Nanobody substitutions against a Microbacteriaceae nucleotidyltransferase

Target nucleotidyltransferase sequence: MMLHDRVAVWLDERGVPRRLVYAGERYRVSDAPTVLPATPINEWTMHPTAGLGGGWRFQATTITGDCRVFDVRLDSARNEWVLVGTYE

Starting nanobody, numbered sequentially along the chain: QVQLVESGGGLVQAGDSLRLSCAASGRTFSISTMAWFRQAPGKEREFVAAIIGSDGSTYYADSVRGRFTISKDNAKNTVNLRMNSLKSEDTAIYYCAAATEELSGRNFLSEAFDYWGQGTQVTVSS

In silico complex, binder last:
Amino acid sequence: MMLHDRVAVWLDERGVPRRLVYAGERYRVSDAPTVLPATPINEWTMHPTAGLGGGWRFQATTITGDCRVFDVRLDSARNEWVLVGTYE
Amino acid sequence: QVQLVESGGGLVQAGDSLRLSCAASGRTFSISTMAWFRQAPGKEREFVAAIIGSDGSTYYADSVRGRFTISKDNAKNTVNLRMNSLKSEDTAIYYCAAATEELSGRNFLSEAFDYWGQGTQVTVSS
Repeated sequence: MMLHDRVAVWLDERGVPRRLVYAGERYRVSDAPTVLPATPINEWTMHPTAGLGGGWRFQATTITGDCRVFDVRLDSARNEWVLVGTYE
Repeated sequence: QVQLVESGGGLVQAGDSLRLSCAASGRTFSISTMAWFRQAPGKEREFVAAIIGSDGSTYYADSVRGRFTISKDNAKNTVNLRMNSLKSEDTAIYYCAAATEELSGRNFLSEAFDYWGQGTQVTVSS
């Protein structure tokens, strides 16, 4: 399910996510992020994420050890990271 | 270790301008993003403006866009906030904040910042 929560995302010098703030908590990326494919805008795509660019899937962990998977995409029109999914 | 000290607050009339400064000291080479936040009595701390160290990109809350300007003086390790056309709604304690990693995008959440100043009071009388 697509989420609308605001997240802050930090990228390293190669453009790869390293940190995230979600729901008031700081997470540090704890795996090797994988790239999510861009959702192309075409006639068969009526998806609410149409117009969002490529994104990332990564595991991230708080200092207390709480661990989650995050799917994030950059809304380039607004220059805002969008949380599109999260899983425990 | 980074220390941030705000200055320039005070009492002004609505419509006036004011300039805040934030001096950074310590391991300042580790700072990638600097920002201003503010907190009015009884309200949550809110984002005002940010400047990204790598390219100088600036970002503003909608409530201040067009009236406030954030800038950085690299020679002095200071970040300034020029506030024009001040309104009573701008009354708050203004905090300087710094993050050690470059934030991507416009989601400047307070929990993303590693270092904070003690704040400077700005009061705008009508």

All structures and outcomes here are computational predictions, not laboratory measurements.

Q: In the starting nanobody, CDR3 residue Ser104 hydrogen-bonds to target Val9 and Trp81 and touches Leu11, while Leu109 rests on target Val7, Ala8 and Val21. True or false: the Ser104→Val + Leu109→Val candidate is predicted to bind less tightly.

A: True. No reliable complex emerges. Valine lacks serine's hydrogen-bonding hydroxyl and leucine's reach, so either substitution could be responsible. The starting design remains the incumbent, the best so far.

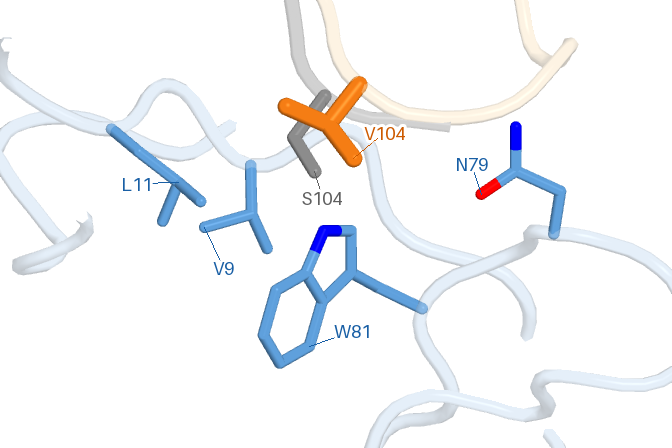
Ser104→Val near target Val9, Leu11 and Trp81, with the old side chain gray, the new one orange and target residues blue. These views use one predicted model apiece and draw its polar contacts as dashes; only those that persist from model to model count as bonds in the text.

Q: Tyr59 in CDR2 hydrogen-bonds to target Asn79, Leu103 lies against target Ala8 and Trp10, and Ser104 bonds to target Val9 and Trp81. Will predicted binding be weaker after Tyr59→Leu + Leu103→Ile + Ser104→Thr?

A: Yes, weaker, with an uncertain placement. Threonine keeps a hydroxyl, but branching close to the backbone at 103 and 104 may crowd the target's strand. Losing the tyrosine's bond could also matter.

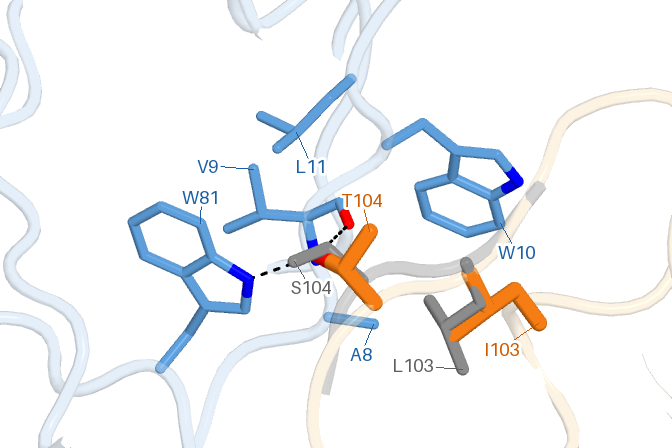
Ser104→Thr and Leu103→Ile beside target Ala8, Val9, Trp10 and Trp81.

Q: Asn107 touches target Val7 and Glu80 and hydrogen-bonds to the Trp81 backbone; Leu109 covers target Val7, Ala8 and Val21. Relative to the incumbent, would Asn107→His + Leu109→Met be expected to raise or lower binding?

A: Lower it, most likely. The complex is poorly defined. Histidine's ring may be too bulky, or flexible methionine may fit the nonpolar patch less well.

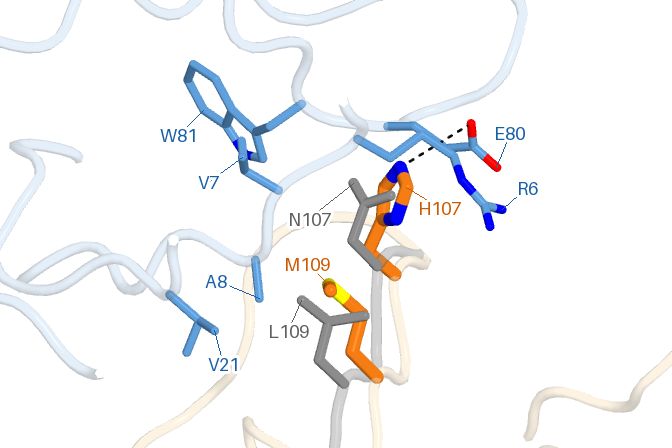
Asn107→His and Leu109→Met near target Val7, Ala8, Val21 and Glu80.

Q: Asn107 meets target Val7, Glu80 and Trp81, whereas Ser110 has no steady partner. True or false: the Asn107→Thr + Ser110→Ala candidate is predicted to bind less tightly than the incumbent.

A: False; predicted binding is far tighter, and this becomes the incumbent. Thr107 trades asparagine's contacts for packing on target Arg6, and Ala110 stays uninvolved. Leu109 now reaches Arg6 too, and Glu101 gains a salt bridge to target Arg18. The loop seems to seat better, though neither substitution is tested alone.

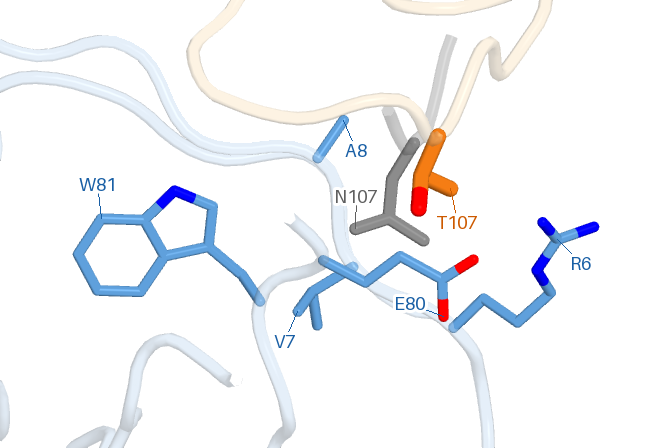
Asn107→Thr among target Arg6, Val7, Glu80 and Trp81.

Q: Glu102 grazes target Trp10, Arg106 pairs backbones with target Asn79, and Thr107 leans on target Arg6. Will the target be bound less tightly in the model after Glu102→Arg + Arg106→Phe + Thr107→Asn?

A: Yes, much less tightly, and no dependable arrangement appears. Restoring asparagine may undo the recent gain, but the added arginine and aromatic ring could contribute.

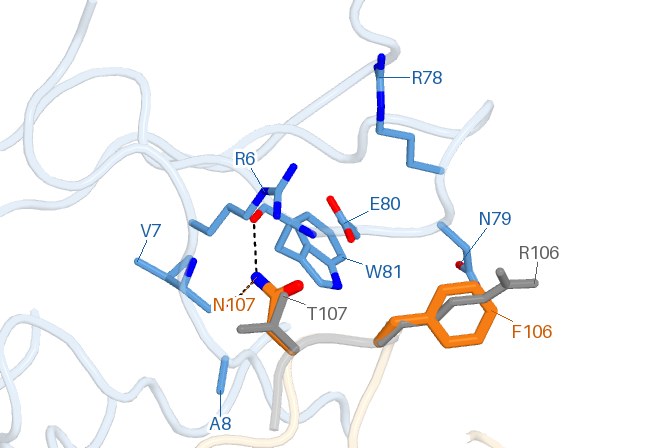
Thr107→Asn and Arg106→Phe near target Arg6, Val7, Asn79 and Glu80.

Q: Gly53 in CDR2 makes no lasting contact, and Arg106 touches target Asn79 and bonds to its backbone. Relative to the incumbent, would Gly53→Ser + Arg106→Thr be expected to raise or lower binding?

A: Raise it, most likely, and both substitutions carry forward. Thr106 keeps those contacts and adds side-chain hydrogen bonds to the backbone of target Arg78 and Asn79. A short side chain with a hydroxyl plausibly suits this turn. Ser53 finds no partner, though an indirect effect is possible.

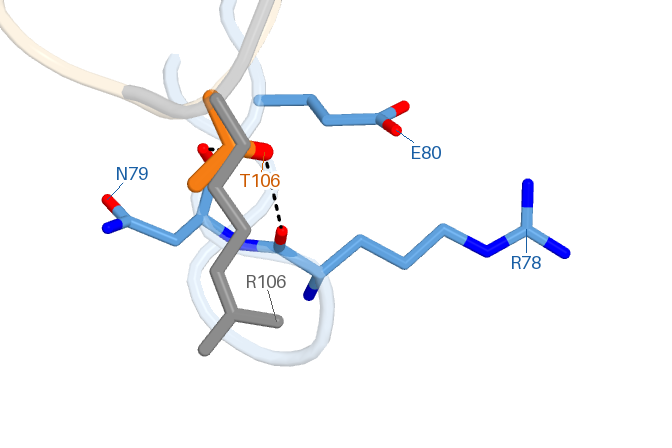
Arg106→Thr beside target Arg78, Asn79 and Glu80.

Q: Glu101 forms salt bridges with target Arg18 and Arg19 and a backbone hydrogen bond to Trp10. Ala112 touches target Trp10, and its backbone bonds to Arg26. True or false: the Glu101→Trp + Ala112→Trp candidate is predicted to bind less tightly.

A: True, by a wide margin. Its position on the target is unresolved. The charge pairing is removed, and tryptophan probably overfills alanine's space.

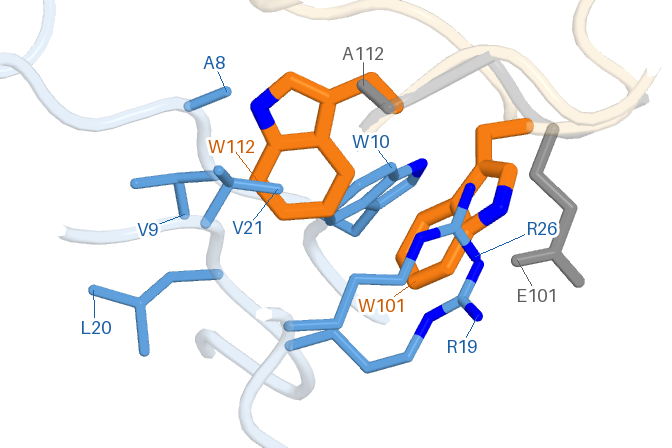
Ala112→Trp and Glu101→Trp, laid onto the earlier design's pose, near target Trp10, Arg19 and Arg26.

Q: Thr107 sits against target Arg6, and Phe113 only brushes target Arg26. Will predicted binding be weaker after Thr107→Ile + Phe113→Met?

A: Yes, far weaker, without a trustworthy pose. Isoleucine keeps threonine's branching but is larger and nonpolar, which may fit badly. Alternatively, the phenylalanine may support the loop's shape.

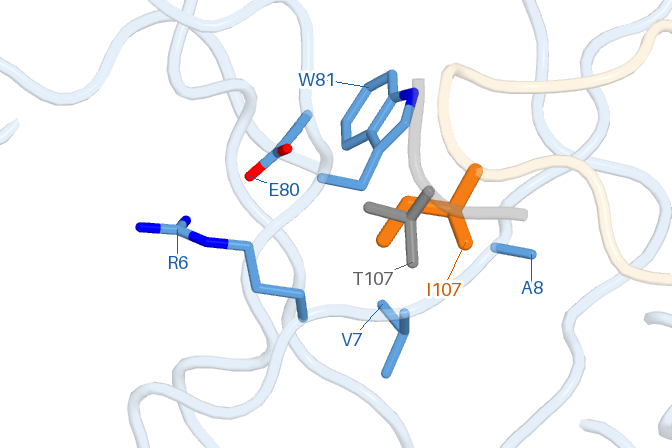
Thr107→Ile near target Arg6, Val7 and Glu80.

Q: Leu103 contacts target Ala8 and Trp10, while Phe113 lies at the fringe of target Arg26. Relative to the incumbent, would Leu103→Ile + Phe113→Gly be expected to raise or lower binding?

A: Lower it sharply, most likely. No clear binding mode is found. Isoleucine changes the packing shape, and glycine may loosen CDR3 by removing an internal support.

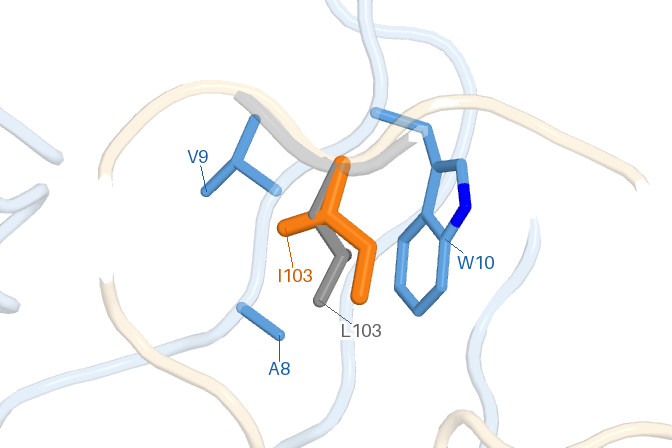
Leu103→Ile beside target Ala8, Val9 and Trp10.

Q: Thr107 touches target Arg6, and Ala110 has no regular contact. True or false: the Thr107→Asn + Ala110→Ser candidate is predicted to bind less tightly than the incumbent.

A: True, far less tightly. Asn107 touches target Val7 and hydrogen-bonds to the backbone of Val7 and Trp81, while Ser110 stays free. This reversal supports the value of Thr107 and Ala110 as a pair, and suggests that added hydrogen bonds need not mean a better fit.

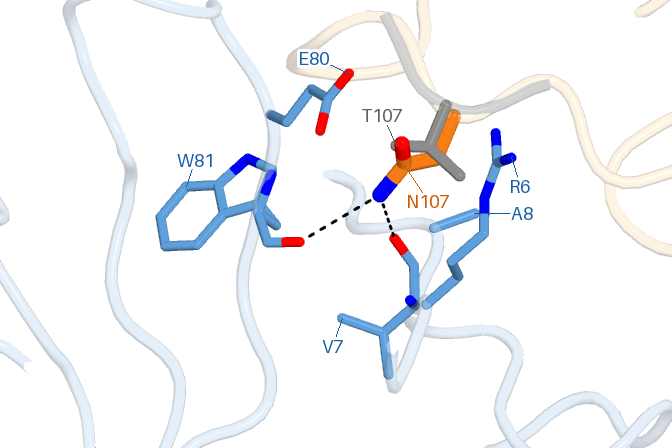
Thr107→Asn among target Arg6, Val7 and Trp81.

Q: Thr106 hydrogen-bonds to the backbone of target Arg78 and Asn79, and Thr107 meets target Arg6. Will modelled binding be weaker after Thr106→Val + Thr107→Asn?

A: Yes, much weaker. Val106 keeps the backbone pairing and touches target Asn79 and Glu80, but has no hydroxyl to offer. Asn107 turns to target Val7, Glu80 and Trp81, and Leu109 loses Arg6. Since Ala110 is retained, the drop points toward the threonines without separating them.

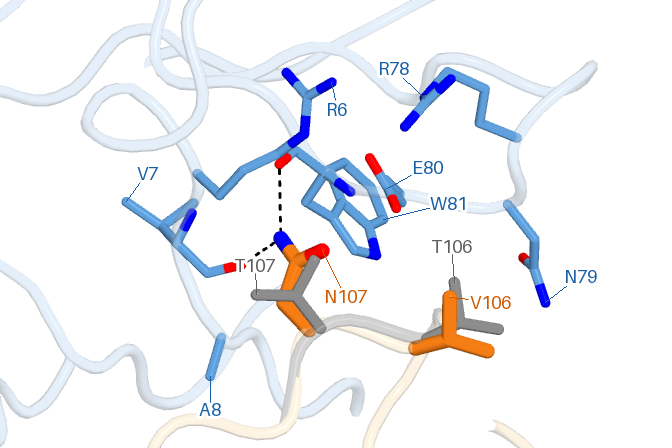
Thr107→Asn and Thr106→Val near target Arg6, Arg78, Asn79 and Trp81.

Q: Leu103 lies on target Ala8 and Trp10, Thr106 bonds to target Arg78 and Asn79, and Leu109 spans target Arg6, Val7, Ala8 and Val21. Relative to the incumbent, would Leu103→Tyr + Thr106→Tyr + Leu109→Lys be expected to raise or lower binding?

A: Lower it greatly, most likely. The model cannot settle on a complex. The rings may crowd the interface, and lysine brings positive charge to a largely nonpolar patch beside an arginine.

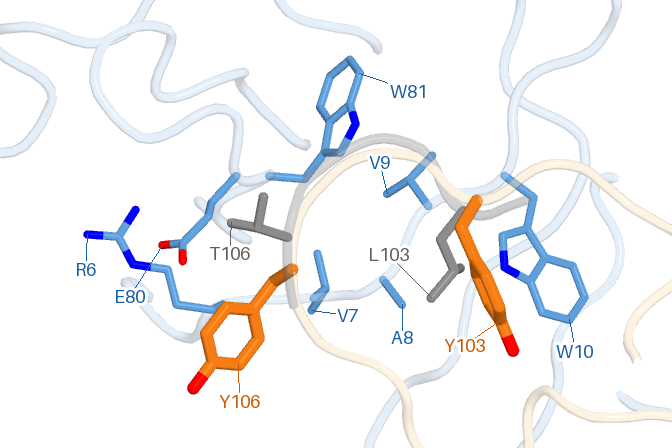
Thr106→Tyr and Leu103→Tyr near target Ala8, Trp10, Glu80 and Trp81.

Q: Leu103 packs against target Ala8 and Trp10. Ser104 pairs backbones with target Val9, touches Leu11 and hydrogen-bonds to Trp81. True or false: the Leu103→Arg + Ser104→Val candidate is predicted to bind less tightly.

A: True, and markedly so, with the docking uncertain. Arginine probably suits leucine's nonpolar site poorly, while valine again removes the hydroxyl and adds bulk.

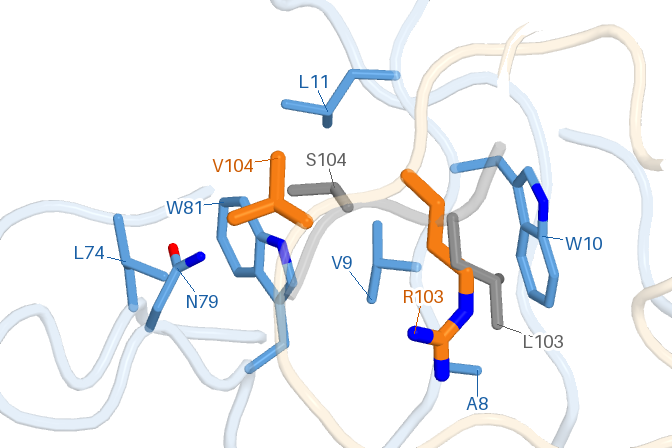
Ser104→Val and Leu103→Arg beside target Ala8, Val9, Trp10 and Trp81.

Q: Glu101 pairs with target Arg18 and Arg19, and Leu109 covers target Arg6, Val7, Ala8 and Val21. Will predicted binding be weaker after Glu101→Tyr + Leu109→Ile?

A: Yes, far weaker, and no convincing interface forms. Neutral tyrosine cannot make the salt bridges, a likely cost, although isoleucine's different shape may add to it.

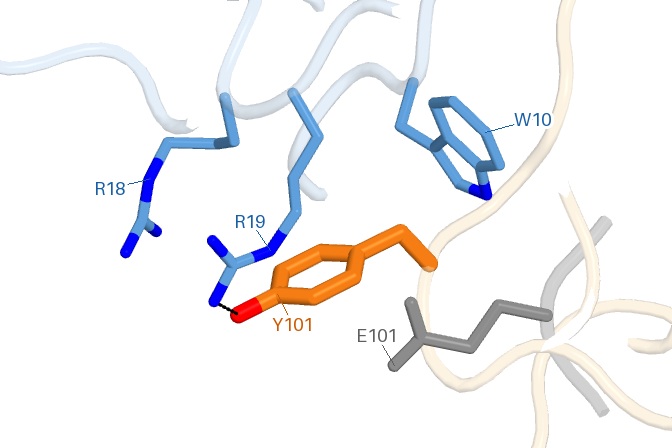
Glu101→Tyr near target Trp10, Arg18 and Arg19.

Q: Glu102 skims target Trp10, and Thr107 rests on target Arg6. Relative to the incumbent, would Glu102→Lys + Thr107→Asn be expected to raise or lower binding?

A: Lower it substantially, most likely. Lys102 only grazes target Trp10 and Leu11, and Asn107 shifts to target Val7. Leu103 loses target Ala8, Leu109 loses Arg6, and Ala112 loses its bond to Arg26. The whole loop appears to sit less well, perhaps through the asparagine, the charge reversal or both.

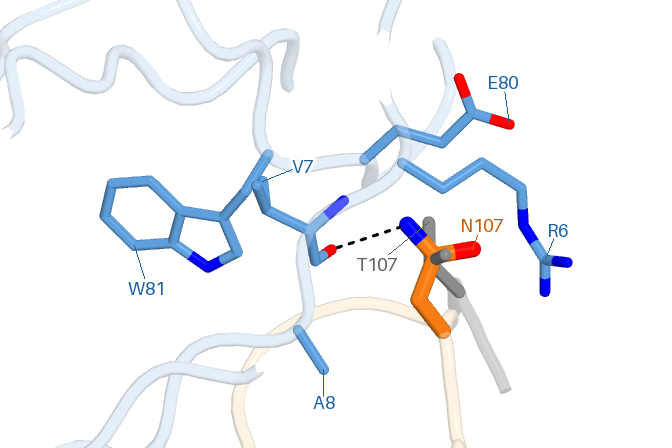
Thr107→Asn beside target Arg6, Val7 and Ala8.

Q: Ser104 nestles among target Val9, Leu11 and Trp81, and Asp114 forms a salt bridge with target Arg26. True or false: the Ser104→Arg + Asp114→Asn candidate is predicted to bind less tightly.

A: True, much less tightly, with no credible pose. Arginine is probably too large for serine's niche, and asparagine lacks the charge that complements Arg26.

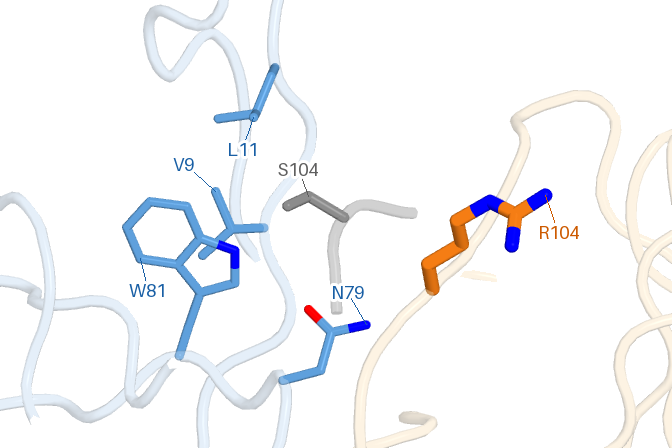
Ser104→Arg, laid onto the earlier design's pose, near target Val9, Leu11 and Trp81.

Q: Ser32 in CDR1, and Ala99 and Thr100 in CDR3, make no steady contact with the target. Will predicted binding be weaker after Ser32→Ala + Ala99→Leu + Thr100→Leu?

A: No, stronger, making this the incumbent. Of the new residues, only Leu99 reaches the target, brushing Trp10. The backbone bond to target Arg26 passes from Ala112 to Phe113, and Glu111 loses target Val21. These contacts do not clearly explain the gain; better support of the loop is one possibility.

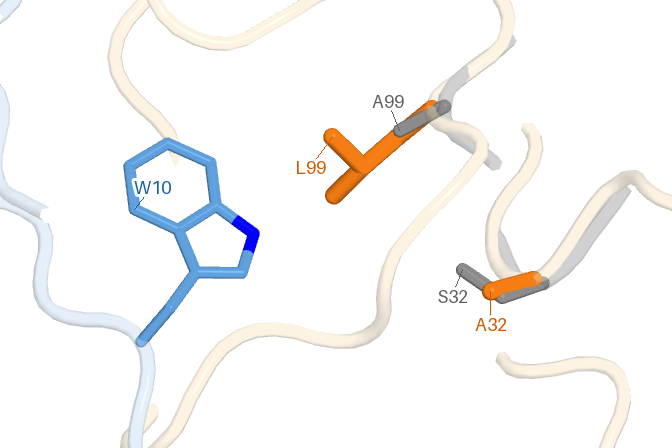
Ala99→Leu and Ser32→Ala, with target Trp10.

Q: Glu101 forms salt bridges with target Arg18 and Arg19, as Asp114 does with target Arg26. Relative to the incumbent, would Glu101→Tyr + Asp114→Ser be expected to raise or lower binding?

A: Lower it steeply, most likely. The nanobody has no well-defined placement, plausibly because these arginines are left without acidic partners.

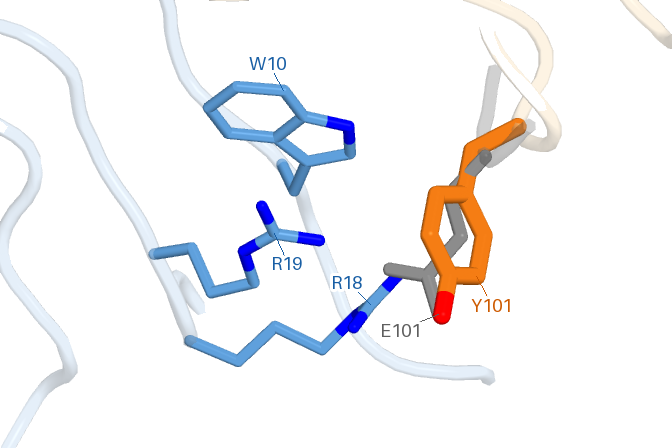
Glu101→Tyr, laid onto the earlier design's pose, near target Trp10, Arg18 and Arg19.

Q: Leu103 touches target Ala8 and Trp10, and Leu109 touches target Arg6, Val7, Ala8 and Val21. True or false: the Leu103→Phe + Leu109→Glu candidate is predicted to bind less tightly.

A: True, by a large margin, and the complex is uncertain. Despite nearby Arg6, glutamate probably pays heavily for covering nonpolar residues, and phenylalanine may be too broad.

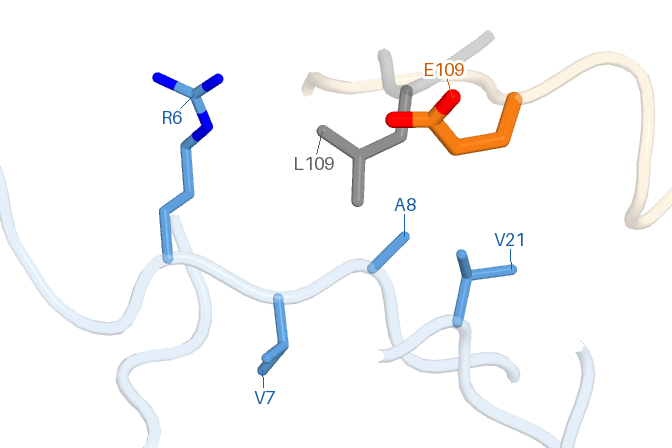
Leu109→Glu among target Arg6, Val7, Ala8 and Val21.

The best design overall carries Ser32→Ala + Gly53→Ser + Ala99→Leu + Thr100→Leu + Arg106→Thr + Asn107→Thr + Ser110→Ala. It has a confidently modelled interface and is predicted to bind far better than the start.

Final sequence: QVQLVESGGGLVQAGDSLRLSCAASGRTFSIATMAWFRQAPGKEREFVAAIISSDGSTYYADSVRGRFTISKDNAKNTVNLRMNSLKSEDTAIYYCAALLEELSGTTFLAEAFDYWGQGTQVTVSS

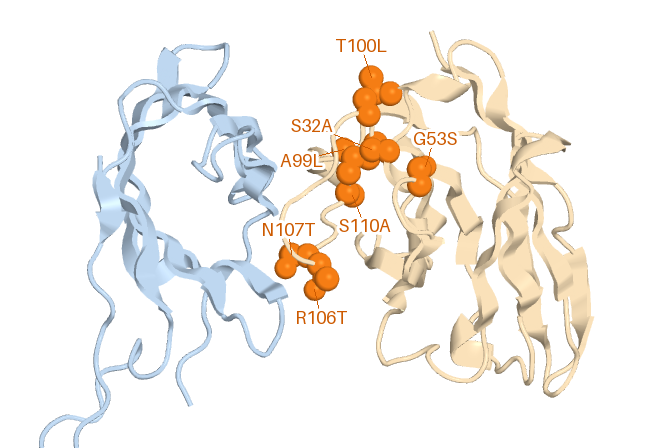
The whole final complex, with the target pale blue, the nanobody pale orange and side chains that differ from the start as orange spheres.

Against this target, the predictions favor an interface carried by CDR3, although substitutions always came in groups, so each position's preference is an inference. Acidic Glu101 and Asp114 complement target Arg18, Arg19 and Arg26. Leu103 covers target Ala8 and Trp10, and Leu109 covers target Arg6, Val7, Ala8 and Val21. Small, polar Ser104 pairs backbones with target Val9 and bonds to Trp81. Threonine suits both 106, where it bonds to the backbone of target Asn79, and 107, where it packs on target Arg6. Small Ala112 fits against target Trp10, and Phe113 appears worth keeping.

The predictions disfavor neutralizing the acids at 101 and 114, enlarging 104 or 112, placing aromatic rings at 106 or returning asparagine to 107. They also disfavor charged, aromatic or even similar nonpolar replacements for the leucines at 103 and 109.